The target is a tetratricopeptide repeat-containing protein from Halobaculum, or possibly one domain of it. The site is an almost entirely helical surface, where alanine, valine, leucine and threonine side chains lie among polar and charged ones.

Target sequence: MPDDEDDATDPTGLPAPAAPDDHPADVESALTHLVKSARDAVREGRPDEAVAAVDTARTVARNKLPDGAWAERIVHGCDRVADLAADDPPVAIEYLDAMRRRLP

The binder was a nanobody with this starting sequence: EVQLVESGGGLVQPGRSLTLSCAASGFPSPPSFMGWYRQAPGKQRELVAAIVGENTVYADSVKGRFTISRDNAKNSIYLQMNSLRPEDTALYYCAADPNVPRLGFYWGQGTQVTVSS

None of these binders was made or assayed, so all structures and outcomes are computed predictions. Residues are numbered sequentially along each chain, without an antibody numbering scheme. Each variant was built from, and compared with, the best design up to that point, called the reference.

In the starting model, the binder's CDR1 met target H33 and T56, its CDR2 reached from target D26 and A30 to K64, and its CDR3 lay against target L34 and S37. Framework residues Y37, L47 and W107 covered the target helix between A52 and T59.

The first variant, N99L with L103Q in CDR3, was predicted to weaken binding. Binder N99 had only grazed target H33, and L103 had no consistent partner. The edits exchanged polar and nonpolar character at both positions, but the variant could not be placed reliably on the target, so contacts do not explain the loss.

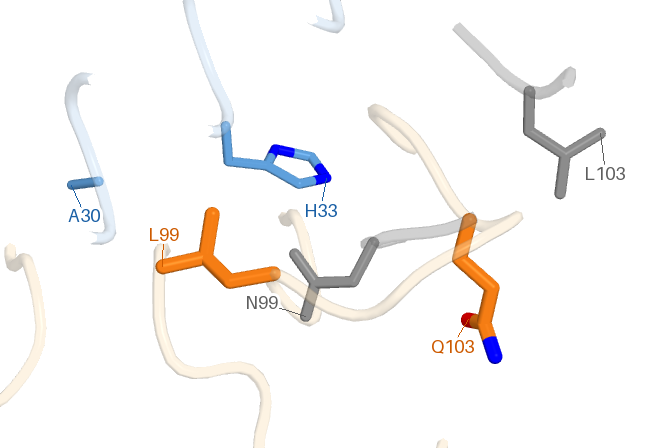
Binder edits N99L and L103Q are shown with target A30 and H33, with old side chains in gray, new ones in orange and target residues in blue. Only one of the repeated predictions is pictured each time, with dashes for its possible hydrogen bonds; only those that persist from model to model count as bonds in the text.

S32Y, in CDR1, was predicted to be harmless, with no clear benefit. The serine had hydrogen-bonded to target H33, whereas the tyrosine rested against A30 and H33 and bonded to the A30 backbone. Elsewhere, binder V52 gained contact with target L34 while binder K63 lost its bond to target N63, among other shifts that may have cancelled out. The start remained the reference.

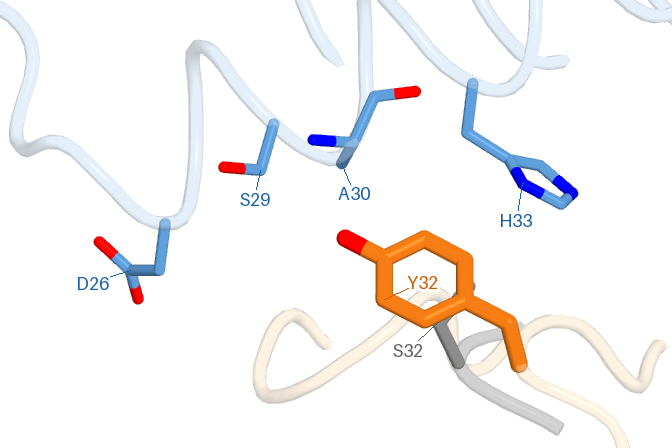
Binder edit S32Y is shown beside target D26, S29, A30 and H33.

With E54H and N55W in CDR2, predicted affinity decreased sharply. Both original residues had hydrogen-bonded to target D26, E54 through its backbone, and N55 had also leaned on target K64. Removing a negative charge near D26 might seem useful, but tryptophan needs far more room than asparagine. No dependable binding geometry emerged to show which edit was responsible.

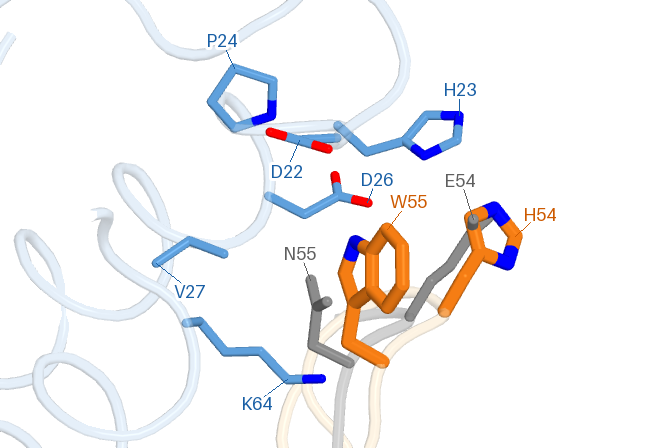
Binder edits E54H and N55W are shown with target D22, H23, P24, D26, V27 and K64.

Combining S32H in CDR1 with T56D in CDR2 gave a variant that underperformed in silico. Binder S32 had bonded to target H33, and the backbone of binder T56 to target K64. An aspartate near that lysine looks attractive on paper, but the modelled placement was too uncertain to show any such pairing.

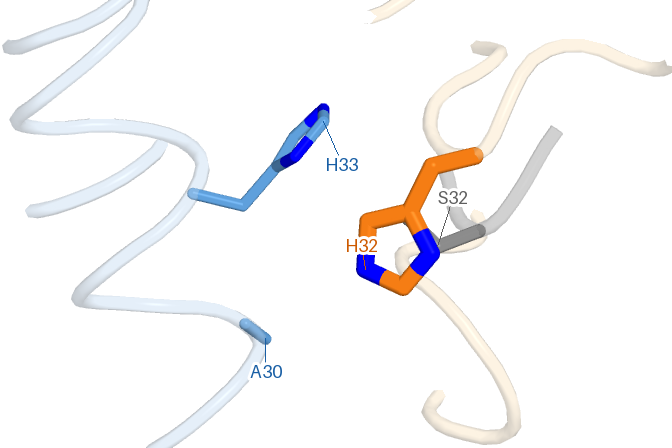
Binder edit S32H is shown beside target A30 and H33.

P101W, alone in CDR3, was predicted to be very harmful. The proline had made only glancing contact with target K36 and D40, and the variant had no trustworthy bound model. Proline restricts the backbone, so it may have been shaping the loop, or the large indole may simply not have fitted.

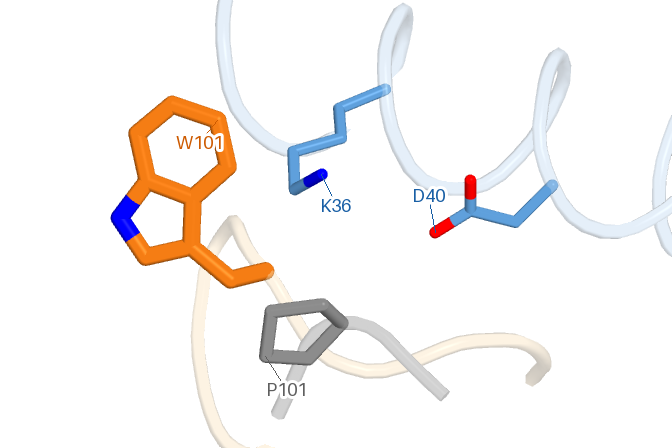
Binder edit P101W is overlaid on the reference pose, near target K36 and D40.

Predicted binding was weaker with F33W in CDR1 and E54D in CDR2. Binder F33 had rested on target T56, while E54 lay near the like charge of target D26. The edits enlarged the ring and shortened the acid without removing its charge. Crowding is a possible cause, though the new contacts could not be established.

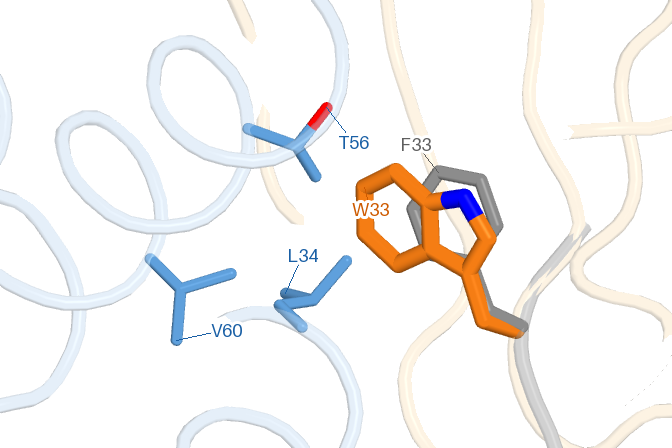
Binder edit F33W is overlaid on the reference pose, among target L34, T56 and V60.

G53H in CDR2 together with G104N in CDR3 was predicted to be harmful. Binder G53 had just brushed target D26, and G104 had no lasting contact. Glycine permits turns that other residues adopt less easily, so either loop may have been strained, but the complex was too poorly defined to tell.

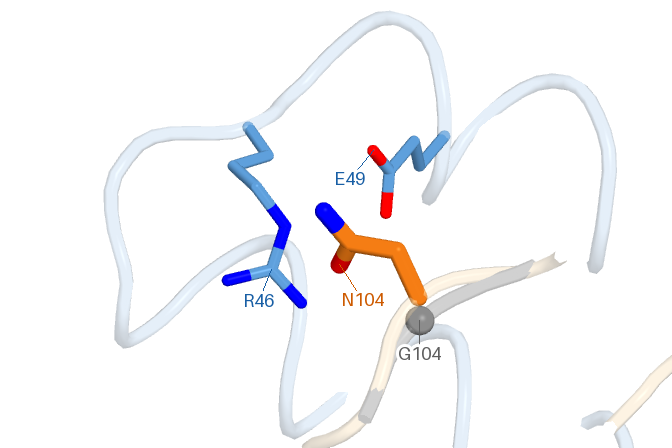
Binder edit G104N is overlaid on the reference pose, with target R46 and E49.

The pairing of F33Y and G53V underperformed in silico. It added a hydroxyl to the ring that had met target T56 and put a branched side chain where glycine had skirted target D26. Either addition could have cost space, although the variant's position on the target was unresolved.

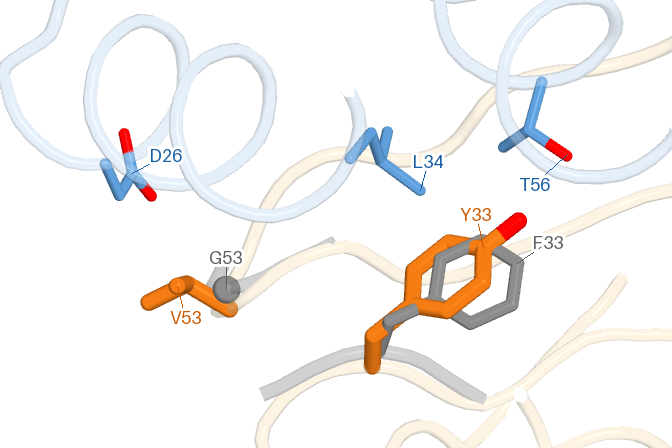
Binder edits F33Y and G53V are overlaid on the reference pose, with target D26, L34 and T56.

V52L in CDR2 with L103P in CDR3 was predicted to strengthen binding. The valine had contacted target A30, and the longer leucine reached both A30 and V60. Binder P103 came lightly against target K36 and D40, and binder V57 added contact with target N63. Better filling of a nonpolar patch and a stiffer CDR3 are both plausible contributions. Both edits were carried into the new reference.

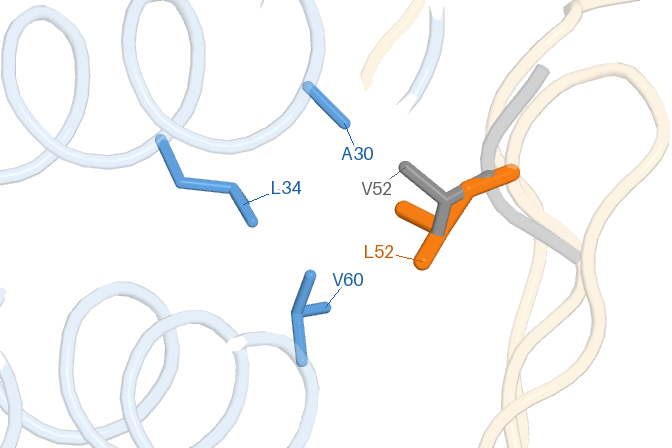
Binder edit V52L is shown with target A30, L34 and V60.

For A59N in CDR2 plus F105V in CDR3, predicted affinity decreased. Binder position 59 stayed at the margin of target T59. The F105 ring, however, had lain against target L34, A52 and A53, whereas valine merely grazed S37, and binder D97 lost its bond to S37. The lost nonpolar contact is the likelier cause, though the pair does not isolate it.

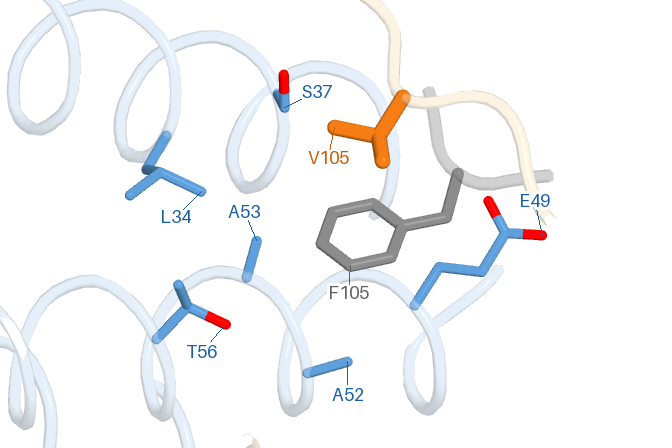
Binder edit F105V is shown with target L34, S37, E49, A52, A53 and T56.

F105M by itself was predicted to weaken binding. Of the ring's target partners, methionine kept only A53. Binder F33 picked up target L34, but binder D97 lost a bond to target H33. Taken with the valine variant, this suggests that hydrophobicity alone was not enough and that the patch suited a broad, flat ring.

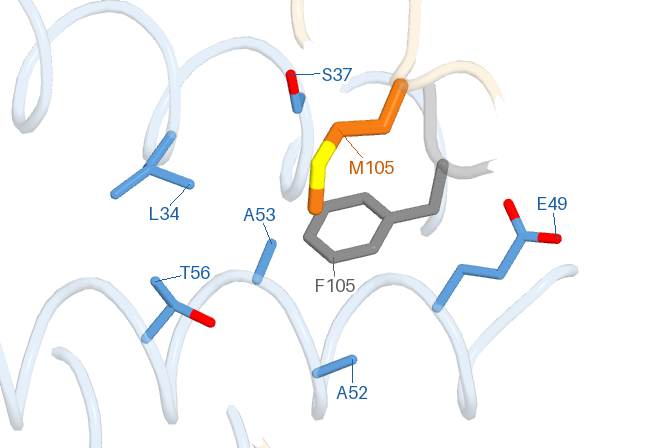
Binder edit F105M is shown among target L34, S37, E49, A52, A53 and T56.

The neighboring CDR2 edits V57L and Y58F were predicted to be harmful. Leucine retained the valine's contacts with target T59, V60 and K64 but not N63. The backbone hydrogen bond from binder position 58 to N63 also disappeared, as did the contact between binder L52 and target V60. These conservative substitutions may have nudged the whole segment out of place.

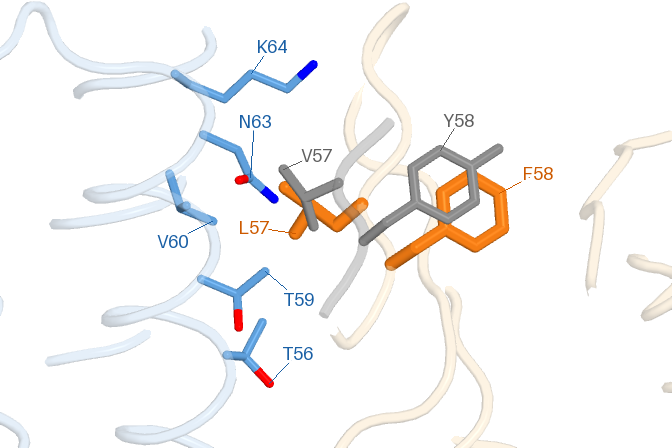
Binder edits V57L and Y58F are shown with target T56, T59, V60, N63 and K64.

N55S left predicted binding about the same. The asparagine had bonded to target D26 and lain against K64, while the shorter serine only skimmed D26 and V27. Binder F33 gained contact with target L34. Either that compensated or the original bond was worth little, as is common where water can take its place. The edit was not kept.

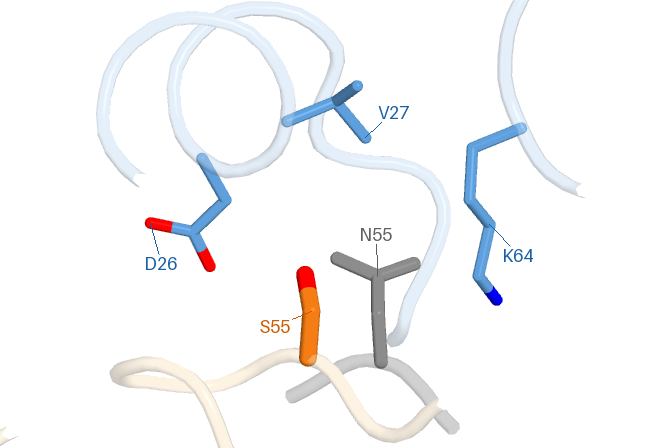
Binder edit N55S is shown beside target D26, V27 and K64.

With S32V and F33V in CDR1, predicted affinity increased. In the reference, S32 no longer had a stable partner, and valine there settled against target A30 and H33. Binder position 33 traded target T56 for L34. Binder E54 and P103 gained contacts with target H23 and H33 respectively, while binder N55 lost its bond to D26. Compact nonpolar side chains seemed to fit this helix face, though neither edit can be credited alone. This variant became the reference.

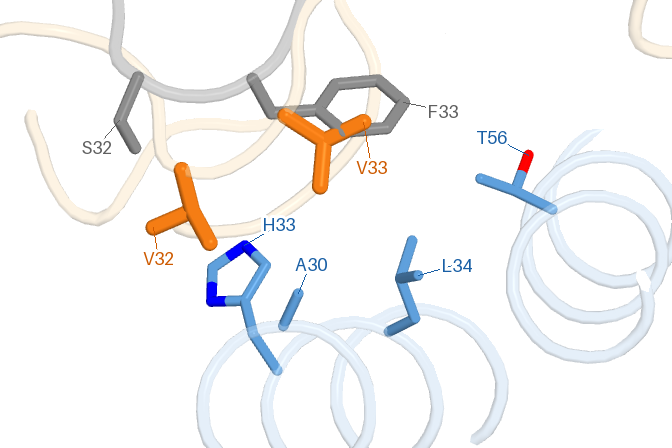
Binder edits S32V and F33V are shown with target A30, H33, L34 and T56.

T56W in CDR2 with G104Y in CDR3 gave weaker predicted binding. Binder position 56 kept its bond to target K64, which used the backbone, and the tyrosine only brushed target S37, R46 and E49, where glycine had brushed S37. Binder E54 lost target H23. The aromatic rings apparently added bulk without finding a surface to bury.

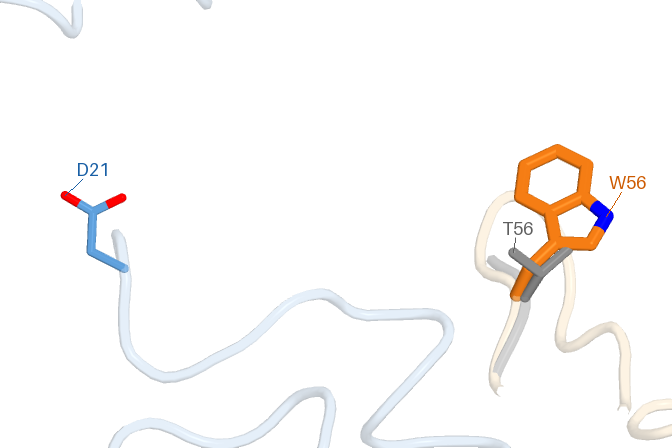
Binder edit T56W is shown with target D21.

L52N with P103D was predicted to weaken binding greatly. Binder L52 had bridged target A30 and V60, and P103 had rested on target H33. The nanobody now sat differently, with N52 against target T56 and bonded to T59, and the D103 backbone bonded to target K64. Replacing nonpolar contacts with polar groups probably undermined the original arrangement, and the new hydrogen bonds did not make up for it.

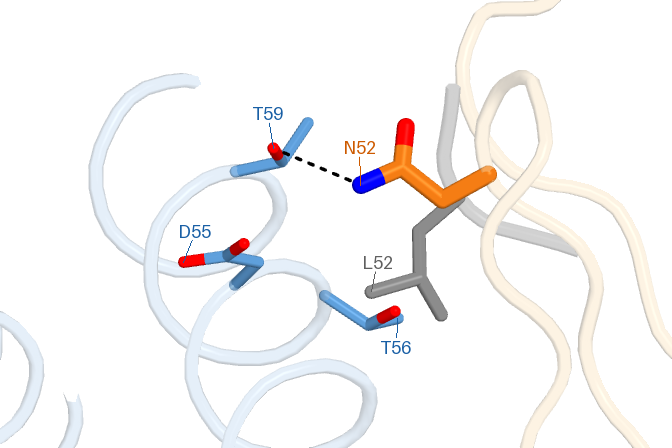
Binder edit L52N is shown with target D55, T56 and T59, with the reference binder overlaid on the new pose.

The variant carrying V32P and G104R underperformed in silico. Proline kept the valine's contact with target H33 but lost A30. Where glycine had hardly reached the target, arginine formed a salt bridge with target E49, yet also approached the positive R46, which may have offset the attraction. Binder E54 lost target H23 as well. Either edit could account for the decline.

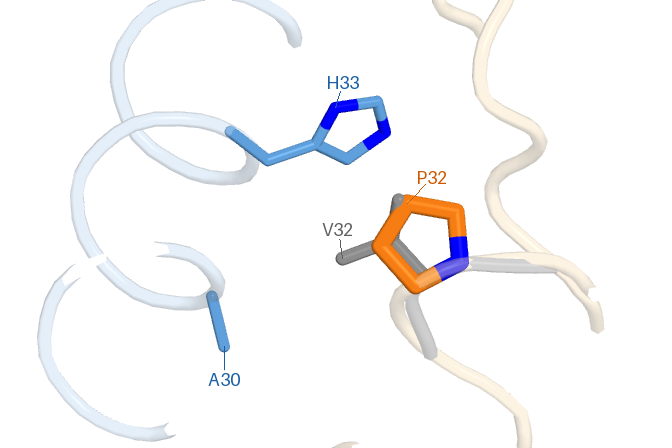
Binder edit V32P is shown beside target A30 and H33.

D97L, in CDR3, was predicted to be helpful. The aspartate had hydrogen-bonded to target H33 and S37. Leucine gave up those bonds, stayed against H33 and added L34. Binder N55 gained target V27 and the P103 backbone bonded to target S37, although binder E54 lost target H23. Burying a charge costs favorable interactions with water, so a hydrocarbon of similar shape probably suited the neighborhood of L34 better. The edit was kept.

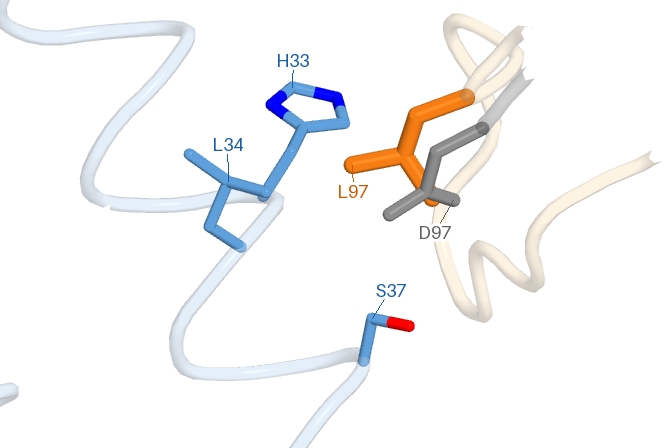
Binder edit D97L is shown with target H33, L34 and S37.

That variant was the best design overall. It carried S32V, F33V, V52L, D97L and L103P, its interface was modelled with confidence, and its predicted binding was far stronger than that of the start.

Final sequence: EVQLVESGGGLVQPGRSLTLSCAASGFPSPPVVMGWYRQAPGKQRELVAAILGENTVYADSVKGRFTISRDNAKNSIYLQMNSLRPEDTALYYCAALPNVPRPGFYWGQGTQVTVSS

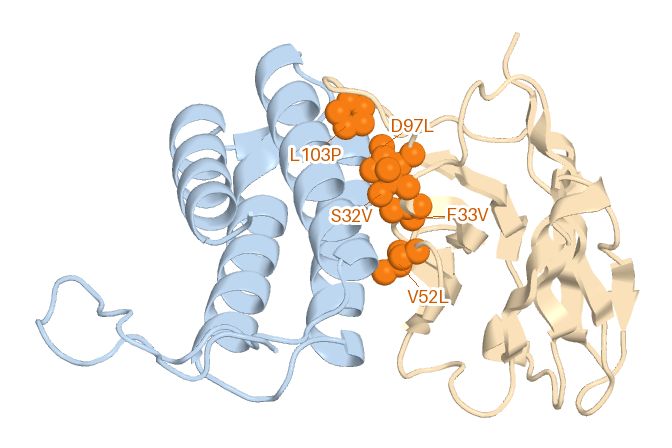
The whole final complex is shown with the target in pale blue, the binder in pale orange and the side chains that differ from the start as orange spheres.

The predictions favor a binder that covers target A30, H33, L34, A53 and V60 with well-fitted nonpolar side chains. The clearest evidence, from single edits, supports leucine over aspartate at binder position 97, phenylalanine over methionine at 105, and proline over tryptophan at 101. Valines at 32 and 33 are favored as a pair, as is leucine at 52 with proline at 103.

Around this center, the final model keeps binder Y37, L47, V57 and W107 against the target stretch from E49 to K64. Backbone hydrogen bonds tie binder E54, T56 and Y58 to target D26, K64 and N63, while binder N99 bonds to target H33 and binder R102 pairs with target D40. Binder position 55 tolerated a small polar replacement. The predictions argue against polar residues at 52 and 103, added bulk at 33 or across 53 to 57, and replacing the glycine at 104, although each of these cautions rests on edits made in pairs.